The starting design is a 120-residue nanobody that sits against a helix and a neighbouring strand of its target, a lipocalin-like domain-containing protein from leotiomyceta. Every structure and binding verdict here comes from computation, not experiment.

Target: MSSQQLPLGEWVKQVNDAIFYQPKDEVALKALNEDVDSSLVVKLNHSVFTYEEMKGGVLYIRGSGGMTLNSVSEVLKWDDTEKQGGVVAHLTTFTTKNNENGQEAKKTSLITSTVKWIDGRRKLTELVEVEIEE

Starting design: QVQLVESGGALVQPGGSLRLSCAASGFTVGSAFMSWYRQAPGKEREWVAAINPGDGSTSYEDSVKGRFTISRDDARNTVYLQMNSLKPEDTAVYYCARITQSSSSLKIYWGQGTQVTVSS

Predicted complex (target, then binder):
């Protein structure tokens, strides 16, 4: 069974784990290259990022003290059974460190992930996030 | 006012070397997360390399790893990109970028770019 056969919500969690929580930047960059489509758009509150801006931002976040995942729950999922994709929403809590101001922050984010079948595999194509500091 | 000014772009032969400079003002490069991006004709701007504030640890896109080196000179407030073993695929406008966070939003400040052309 390949990772492409996972339930959609579990596949998204695996990709996010590689991008944000695994310690080696090389693992994050590999996931960004293979599991995320270059057409990706990220909407985080009022901000909009392209794929390449997100790649830089991921490395910024990882280098500024990193992120610790505290909890994640799948809230709702729509499976596109014809094309092995869909849309899934997760409620996530995590802690960040910010080296520019030395602060630690606890955050809650509702993340909706769009997954499409592109070039014979699942790829993330959109992330829409509402994020607040607790 | 944050300003980033790239220089050093040139026409070089495949296999050649080139060093790009990014002179910064309005902030201290040693305290900032600095990156290089590039934009080839007809493509979107893509991330190339980054250097972390403080300890200066670095990261690279797979296609340039082992060939490119990002560094900084805190006394001159300048970031560099040393490019070795250049290939035609490296032809692009190269941009210096500062990435920072304000509230829950990331912000990216861009320079105006410097043209690198690798031609056989």
């Amino acid at each position: 069974m390949s990772s492409q056969q996972l339930p959609l919500g579990e596949w998204v969690k695996q990709v996010n784990d590689a991008i944000f929580y695994q310690p080696k930047d090389e693992v994050a960059l590999k996931a960004l290259n293979e599991d995320v489509d270059s057409s990706l758009v990220v909407k985080l509150n009022h901000s909009v990022f392209t794929y390449e801006e997100m790649k830089g931002g991921v490395l910024y976040i990882r280098g500024s003290g990193g992120m610790t995942l505290n909890s994640v729950s799948e809230v709702l999922k729509w499976d596109d059974t014809e094309k092995q994709g869909g849309v899934v929403a997760h409620l996530t809590t995590f802690t960040t460190k910010n080296n520019e101001n030395g602060q630690e922050a606890k955050k809650t984010s509702l993340i909706t992930s769009t997954v499409k079948w592109i070039d014979g595999r699942r790829k993330l194509t959109e992330l829409v996030e509402v994020e607040i500091e607790e | 006012q944050v300003q980033l000014v790239e220089s050093g772009g040139a026409l070089v032969q495949p296999g050649g070397s080139l060093r790009l400079s990014c002179a910064a003002s309005g902030f201290t490069v040693g305290s900032a997360f600095m990156s290089w991006y590039r934009q080839a004709p007809g493509k979107e701007r893509e991330w190339v390399a980054a250097i972390n504030p403080g300890d200066g640890s670095t990261s690279y896109e797979d296609s340039v790893k082992g060939r490119f080196t990002i560094s900084r000179d805190d006394a001159r407030n300048t970031v560099y990109l040393q490019m070795n073993s250049l290939k035609p695929e490296d032809t692009a406008v190269y941009y210096c970028a500062r990435i920072t966070q304000s509230s829950s939003s990331l912000k990216i400040y861009w320079g105006q770019g410097t043209q690198v052309t690798v031609s056989s």

Numbering runs sequentially along each chain, without an antibody scheme. The binder's Phe33 (CDR1), Trp47 (framework), and Ile99, Gln101, Leu106 and Ile108 (CDR3) cover the target helix from Glu52 to Tyr60. Binder Ser105 and Leu106 reach the strand at target Ser47 and Phe49. Each variant is made from, and compared with, the best design so far, called the template.

What is the predicted effect of p.Gln101Val on binding?

Result: Negative. Both side chains at this CDR3 position rest against target Tyr60, but with valine present, binder Leu106 loses its contact with that ring. The short, branched side chain may shift the loop. The template stays.

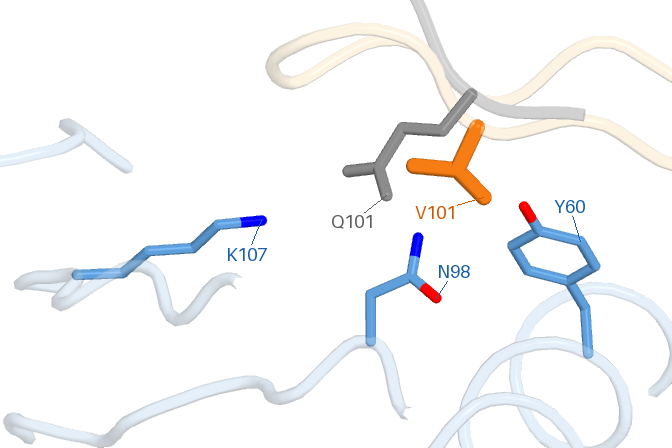
Close-up of p.Gln101Val, with the old side chain gray, the new one orange, and target Tyr60, Asn98 and Lys107 blue. Dashes in these pictures mark polar contacts in a single prediction; the text goes by what most predictions agree on, which may be fewer bonds.

Verdict on p.Leu106Asn?

Result: Highly detrimental to predicted binding, so leucine stays. In CDR3, Leu106 nestles among target Phe49, Gly57 and Tyr60. With asparagine, the binder cannot be placed reliably. A polar amide is probably a poor match for this aromatic patch.

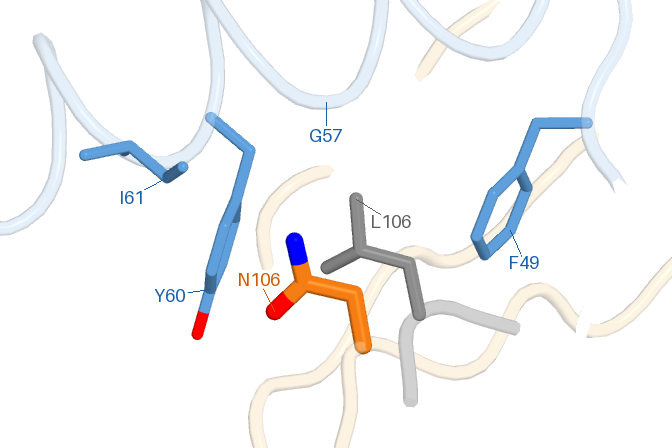
The p.Leu106Asn mutation beside target Phe49, Gly57, Tyr60 and Ile61.

Does p.Asn52His + p.Gln101Trp leave binding better or worse than the template's?

Result: Worse, as modelled, and neither mutation is kept. In CDR2, histidine meets target Gly63 just as asparagine does. Trp101 extends beyond target Tyr60 to Leu44, Phe49, Gly57 and Ile61, and binder Ser59 gains a hydrogen bond to target Asp25. However, binder Leu106 loses Tyr60, perhaps crowded by the indole. Neither mutation can be blamed individually from this pair.

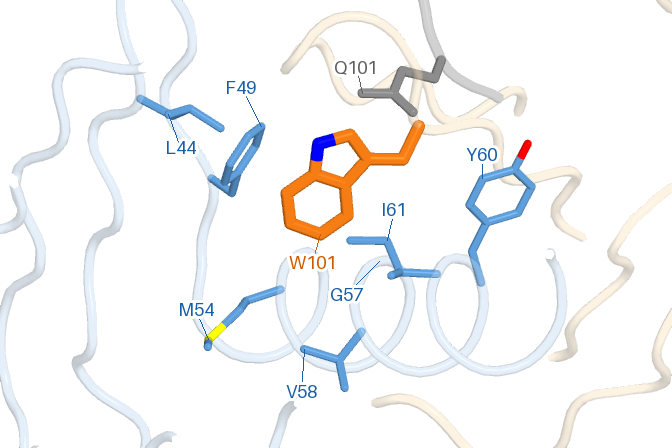
The p.Gln101Trp mutation among target residues including Leu44, Phe49, Tyr60 and Ile61.

Good or bad for binding: p.Ser57Lys?

Result: Good, by prediction, and this variant becomes the template. Ser57 in CDR2 has no steady partner, whereas the longer, positively charged lysine forms a salt bridge with target Asp25, the likely source of the gain. In the framework, Trp110 picks up target Glu53 and Trp47 leaves target Leu29.

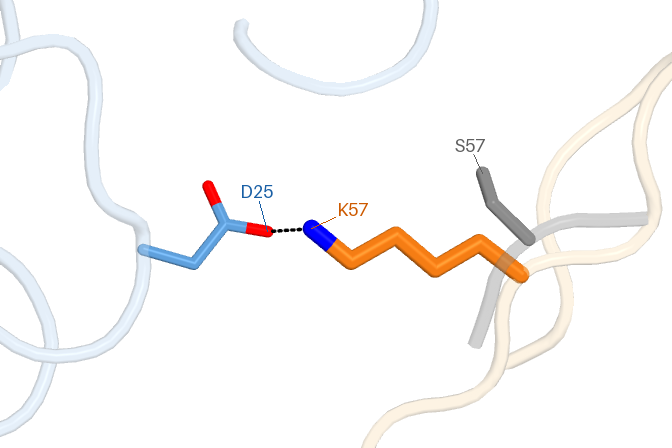
The p.Ser57Lys mutation with target Asp25.

p.Phe33Met: keep or toss, binding-wise?

Result: Toss; predicted binding worsens sharply. The ring of Phe33 in CDR1 lies against target Leu59 and Tyr60, and the methionine variant yields no trustworthy arrangement of the complex. Since methionine is also hydrophobic, the ring's flat, rigid shape seems to matter.

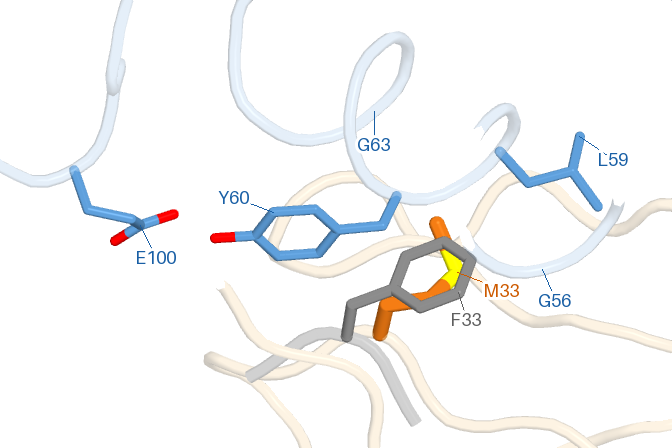
The p.Phe33Met mutation near target Gly56, Leu59, Tyr60 and Gly63.

How is p.Ile99Val expected to affect binding?

Result: Negatively, so isoleucine stays. Ile99 in CDR3 touches target Gly56 and Tyr60, while valine, one carbon smaller, reaches only Tyr60. Glycine leaves a hollow on a helix surface, which isoleucine probably fills better.

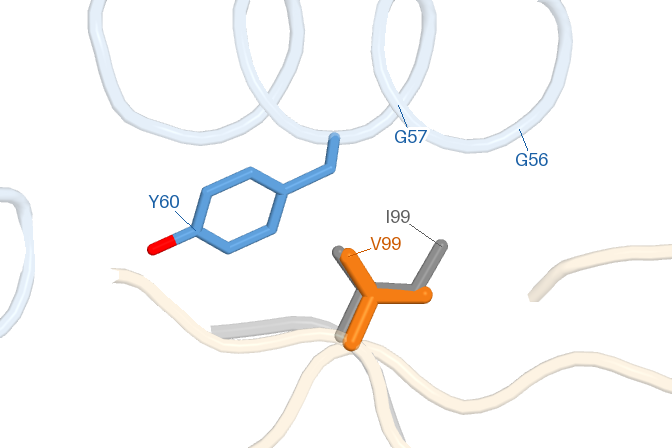
The p.Ile99Val mutation beside target Gly56, Gly57 and Tyr60.

What is the verdict on p.Ser105Gly?

Result: Beneficial to computed binding, and Gly105 joins Lys57 in the template. Before the change, this CDR3 serine only grazes target Leu44 and Ser47; glycine likewise skims target Leu44, Lys107 and Glu131. Elsewhere, target Glu100 gains a salt bridge from binder Arg98 and a hydrogen bond from binder Thr100. Binder Tyr37 trades its hydrogen bond to the target Glu52 backbone for contact with Glu53. Glycine's backbone freedom may let the loop settle more favorably.

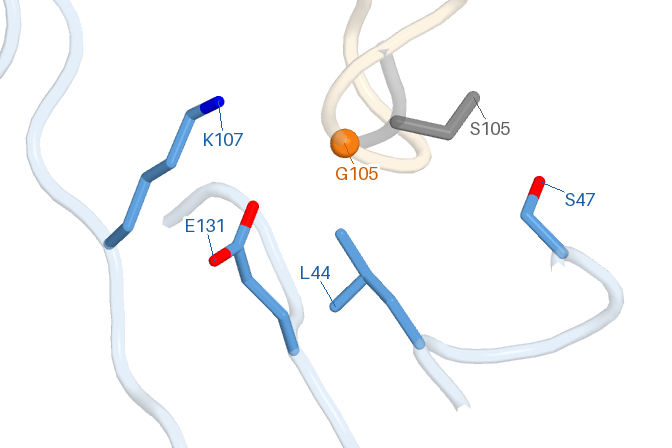
The p.Ser105Gly mutation with target Leu44, Ser47, Lys107 and Glu131.

Is binding better or worse with p.Asn52His alone?

Result: Worse, the prediction says, and asparagine stays. Asn52 brushes target Gly63, and histidine adds only a light touch on target Leu59. Binder Arg98 and Thr100 both lose their bonds to target Glu100, suggesting that the cost of this CDR2 change is indirect.

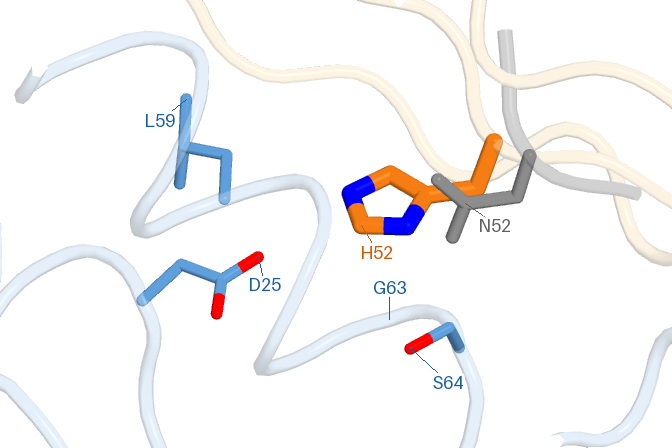
The p.Asn52His mutation near target Asp25, Leu59, Gly63 and Ser64.

Is p.Lys57Ser good or bad for binding?

Result: Very bad, as computed, so lysine stays. Serine cannot make the salt bridge to target Asp25, and no dependable placement of the binder emerges. This supports an anchoring role for the charge pair, though it does not fully explain the size of the loss, since the starting design also has serine here.

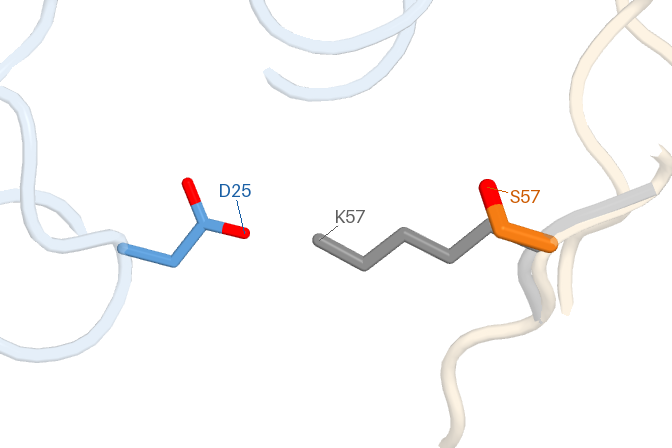
The p.Lys57Ser variant laid onto the template's pose, with target Asp25.

Keep or toss p.Ser102Tyr?

Result: Toss; binding is expected to worsen. Ser102 in CDR3 makes a backbone hydrogen bond to target Lys107, while tyrosine holds no lasting contact. The bulky ring may pull this part of the loop out of position.

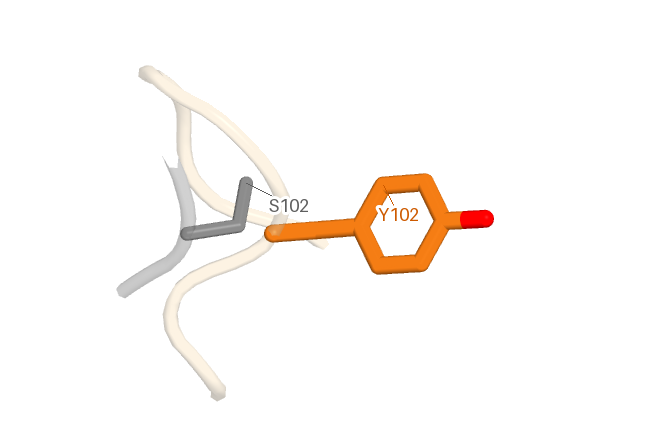
The p.Ser102Tyr mutation, with no target residue near enough to draw.

What is the modelled effect of p.Ser59Phe + p.Ser102Asp on binding?

Result: Positive, and both mutations enter the template. In CDR2, Ser59 scarcely reaches target Leu59, whereas phenylalanine lies against both Leu59 and Asp25. Asp102 keeps the backbone hydrogen bond to target Lys107. Binder Tyr37 gains a hydrogen bond to the target Glu53 backbone, binder Gln101 gains one to target Tyr60, and binder Leu106 reaches target Met54. Added ring packing is a plausible contributor, but the credit belongs to the pair.

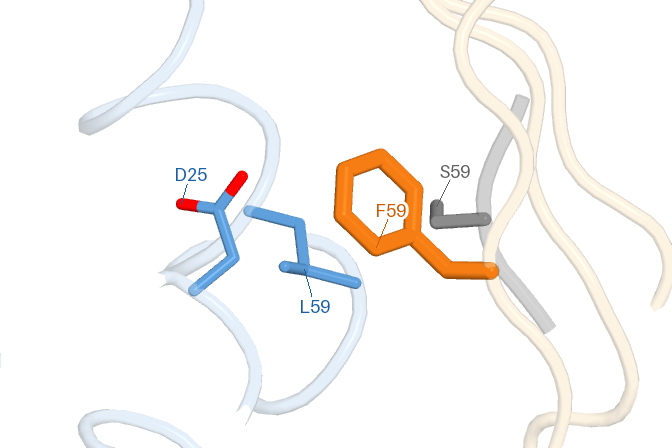
The p.Ser59Phe mutation beside target Asp25 and Leu59.

Verdict on p.Ser31Asn?

Result: Neutral; predicted binding is about the same, and the template keeps serine. Both small polar residues at this CDR1 position only brush target Glu100, so there is probably little to gain or lose.

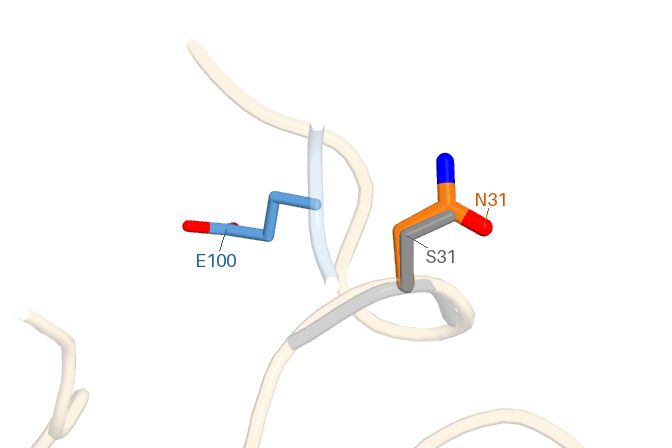
The p.Ser31Asn mutation with target Glu100.

With p.Phe59Ser + p.Leu106Phe, does the nanobody hold the target better or worse than the template does?

Result: Far worse, by prediction, and both are dropped. Ser59 gives up target Asp25 and retains only a faint contact with target Leu59. Phe106 keeps target Phe49 and Tyr60 but exchanges Met54 for Ile61. Binder Ile99 loses target Gly57, and binder Thr100 loses its bond to target Glu100. Binder Tyr37 moves its hydrogen bond from the backbone of target Glu53 to that of Glu52, whose negative charge now lies near binder Glu46. Either mutation could drive this shift.

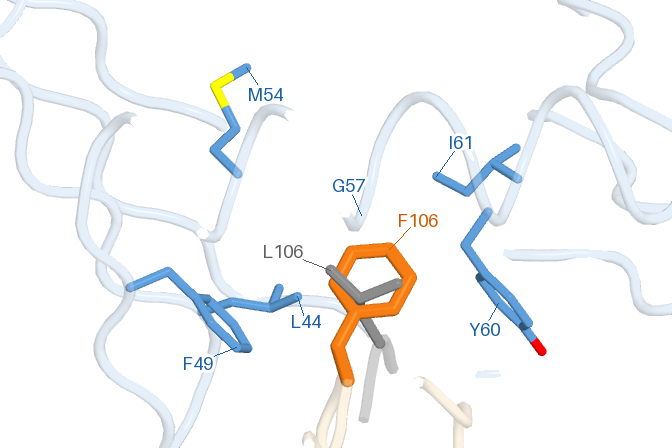
The pair's p.Leu106Phe mutation near target Phe49, Met54, Tyr60 and Ile61.

Good or bad for binding: p.Thr100Glu + p.Ser103Ala?

Result: Very bad in the model, so the template stands. Binder Thr100 hydrogen-bonds to target Glu100, but its replacement merely grazes target Tyr60. Ala103 loses serine's contact with target Glu133. Binder Tyr37 and Gln101 also lose their hydrogen bonds, although Leu106 gains target Gly57 and Ile61. Repulsion between the new glutamate and target Glu100 is plausible, but the two CDR3 mutations are not tested separately.

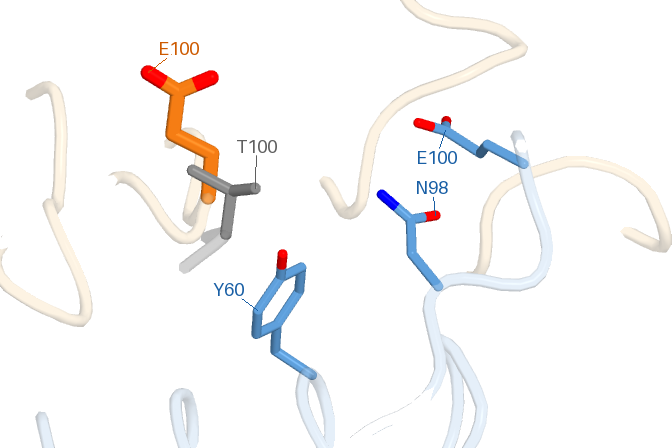
The binder's p.Thr100Glu mutation with target Tyr60, Asn98 and Glu100.

p.Leu106Phe by itself: keep or toss?

Result: Toss; computed binding falls steeply, even with binder Phe59 in place. The new ring again swaps target Met54 for Ile61 while keeping Phe49 and Tyr60. Binder Tyr37 leaves target Glu53, binder Ile99 leaves target Gly57, and binder Glu46 nears the like-charged target Glu52. Taken with the asparagine variant, this suggests a site that needs both leucine's hydrophobicity and its shape.

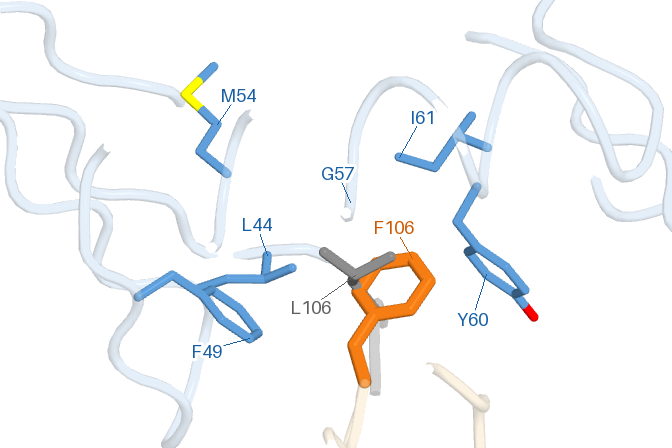
The lone p.Leu106Phe mutation near target Phe49, Met54, Gly57, Tyr60 and Ile61.

What effect is p.Thr100Tyr + p.Gln101Tyr predicted to have on binding?

Result: Strongly negative, and neither is kept. Binder Tyr100 forfeits the hydrogen bond to target Glu100 and only skims target Tyr60. Where Gln101 meets target Tyr60 and Thr96, Tyr101 meets target Tyr60, Lys107 and Glu131, with a backbone hydrogen bond to Tyr60 and another bond to Glu131. The binder's own Lys107 bonds to target Ser47, but Trp47 loses target Lys55 and Leu106 loses target Met54. The losses apparently outweigh the new contacts, though each tyrosine's share is unknown.

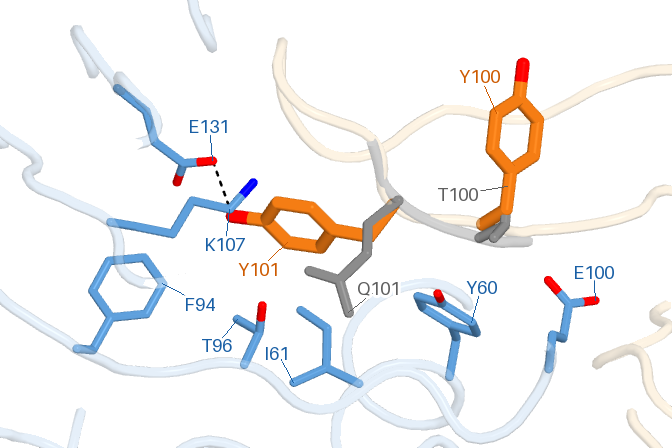
The p.Thr100Tyr + p.Gln101Tyr mutations with target Tyr60, Thr96, Glu100, Lys107 and Glu131.

What is the verdict on p.Ala32Tyr?

Result: Highly detrimental to modelled binding, so alanine stays. Either residue at this CDR1 position makes only glancing contact with target Glu100. With tyrosine, however, binder Arg98 loses its salt bridge to that glutamate, binder Tyr37 leaves target Glu53, and binder Glu46 approaches the negative charge of target Glu52. The large ring may disturb how the nanobody is seated.

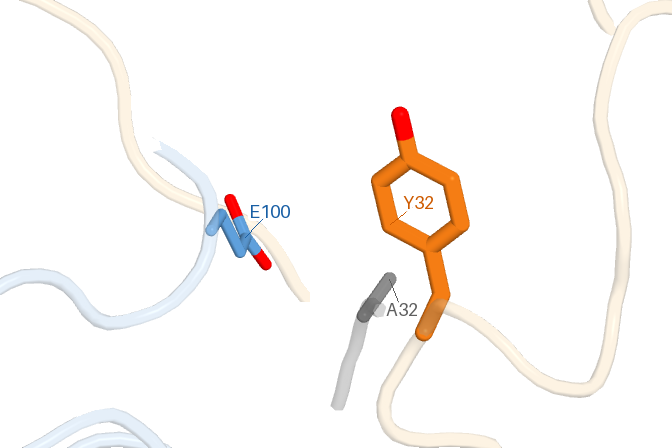
The p.Ala32Tyr mutation with target Glu100.

The best design overall carries p.Ser57Lys + p.Ser59Phe + p.Ser102Asp + p.Ser105Gly. It is predicted to bind far better than the starting design, and its interface is modelled with confidence.

Final design: QVQLVESGGALVQPGGSLRLSCAASGFTVGSAFMSWYRQAPGKEREWVAAINPGDGKTFYEDSVKGRFTISRDDARNTVYLQMNSLKPEDTAVYYCARITQDSSGLKIYWGQGTQVTVSS

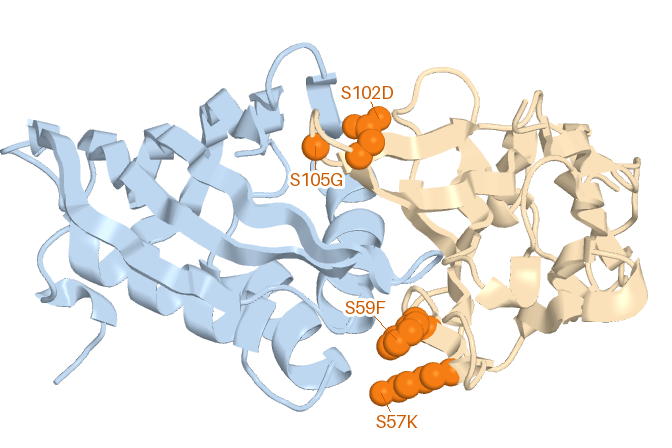
The whole final complex, with the target pale blue, the binder pale orange, and side chains that differ from the start as orange spheres.

The predictions favor a binder that covers the target helix around Gly56, Gly57, Leu59 and Tyr60, plus nearby Phe49, with closely fitted hydrophobic side chains. On the binder, that means an aromatic ring at 33, isoleucine at 99 and leucine at 106, supported by Gln101, Ile108 and the framework's Tyr37, Trp47 and Trp110. Phe59 and Asp102 are favored as a pair.

Around this core, the predictions favor partners for two target acids: binder Lys57 for Asp25, and binder Arg98 and Thr100 for Glu100. Glycine at binder position 105 appears to help CDR3 reach the latter.

They disfavor smaller side chains at binder positions 57 and 99, valine at 101, methionine at 33, and a polar or aromatic replacement at 106. Rings at 32, 52 and 102 also fare poorly, as do the tested pairs that put glutamate or tyrosine at 100, or a large aromatic at 101. Extra contacts from a bigger side chain tend not to improve predicted binding when established ones are lost.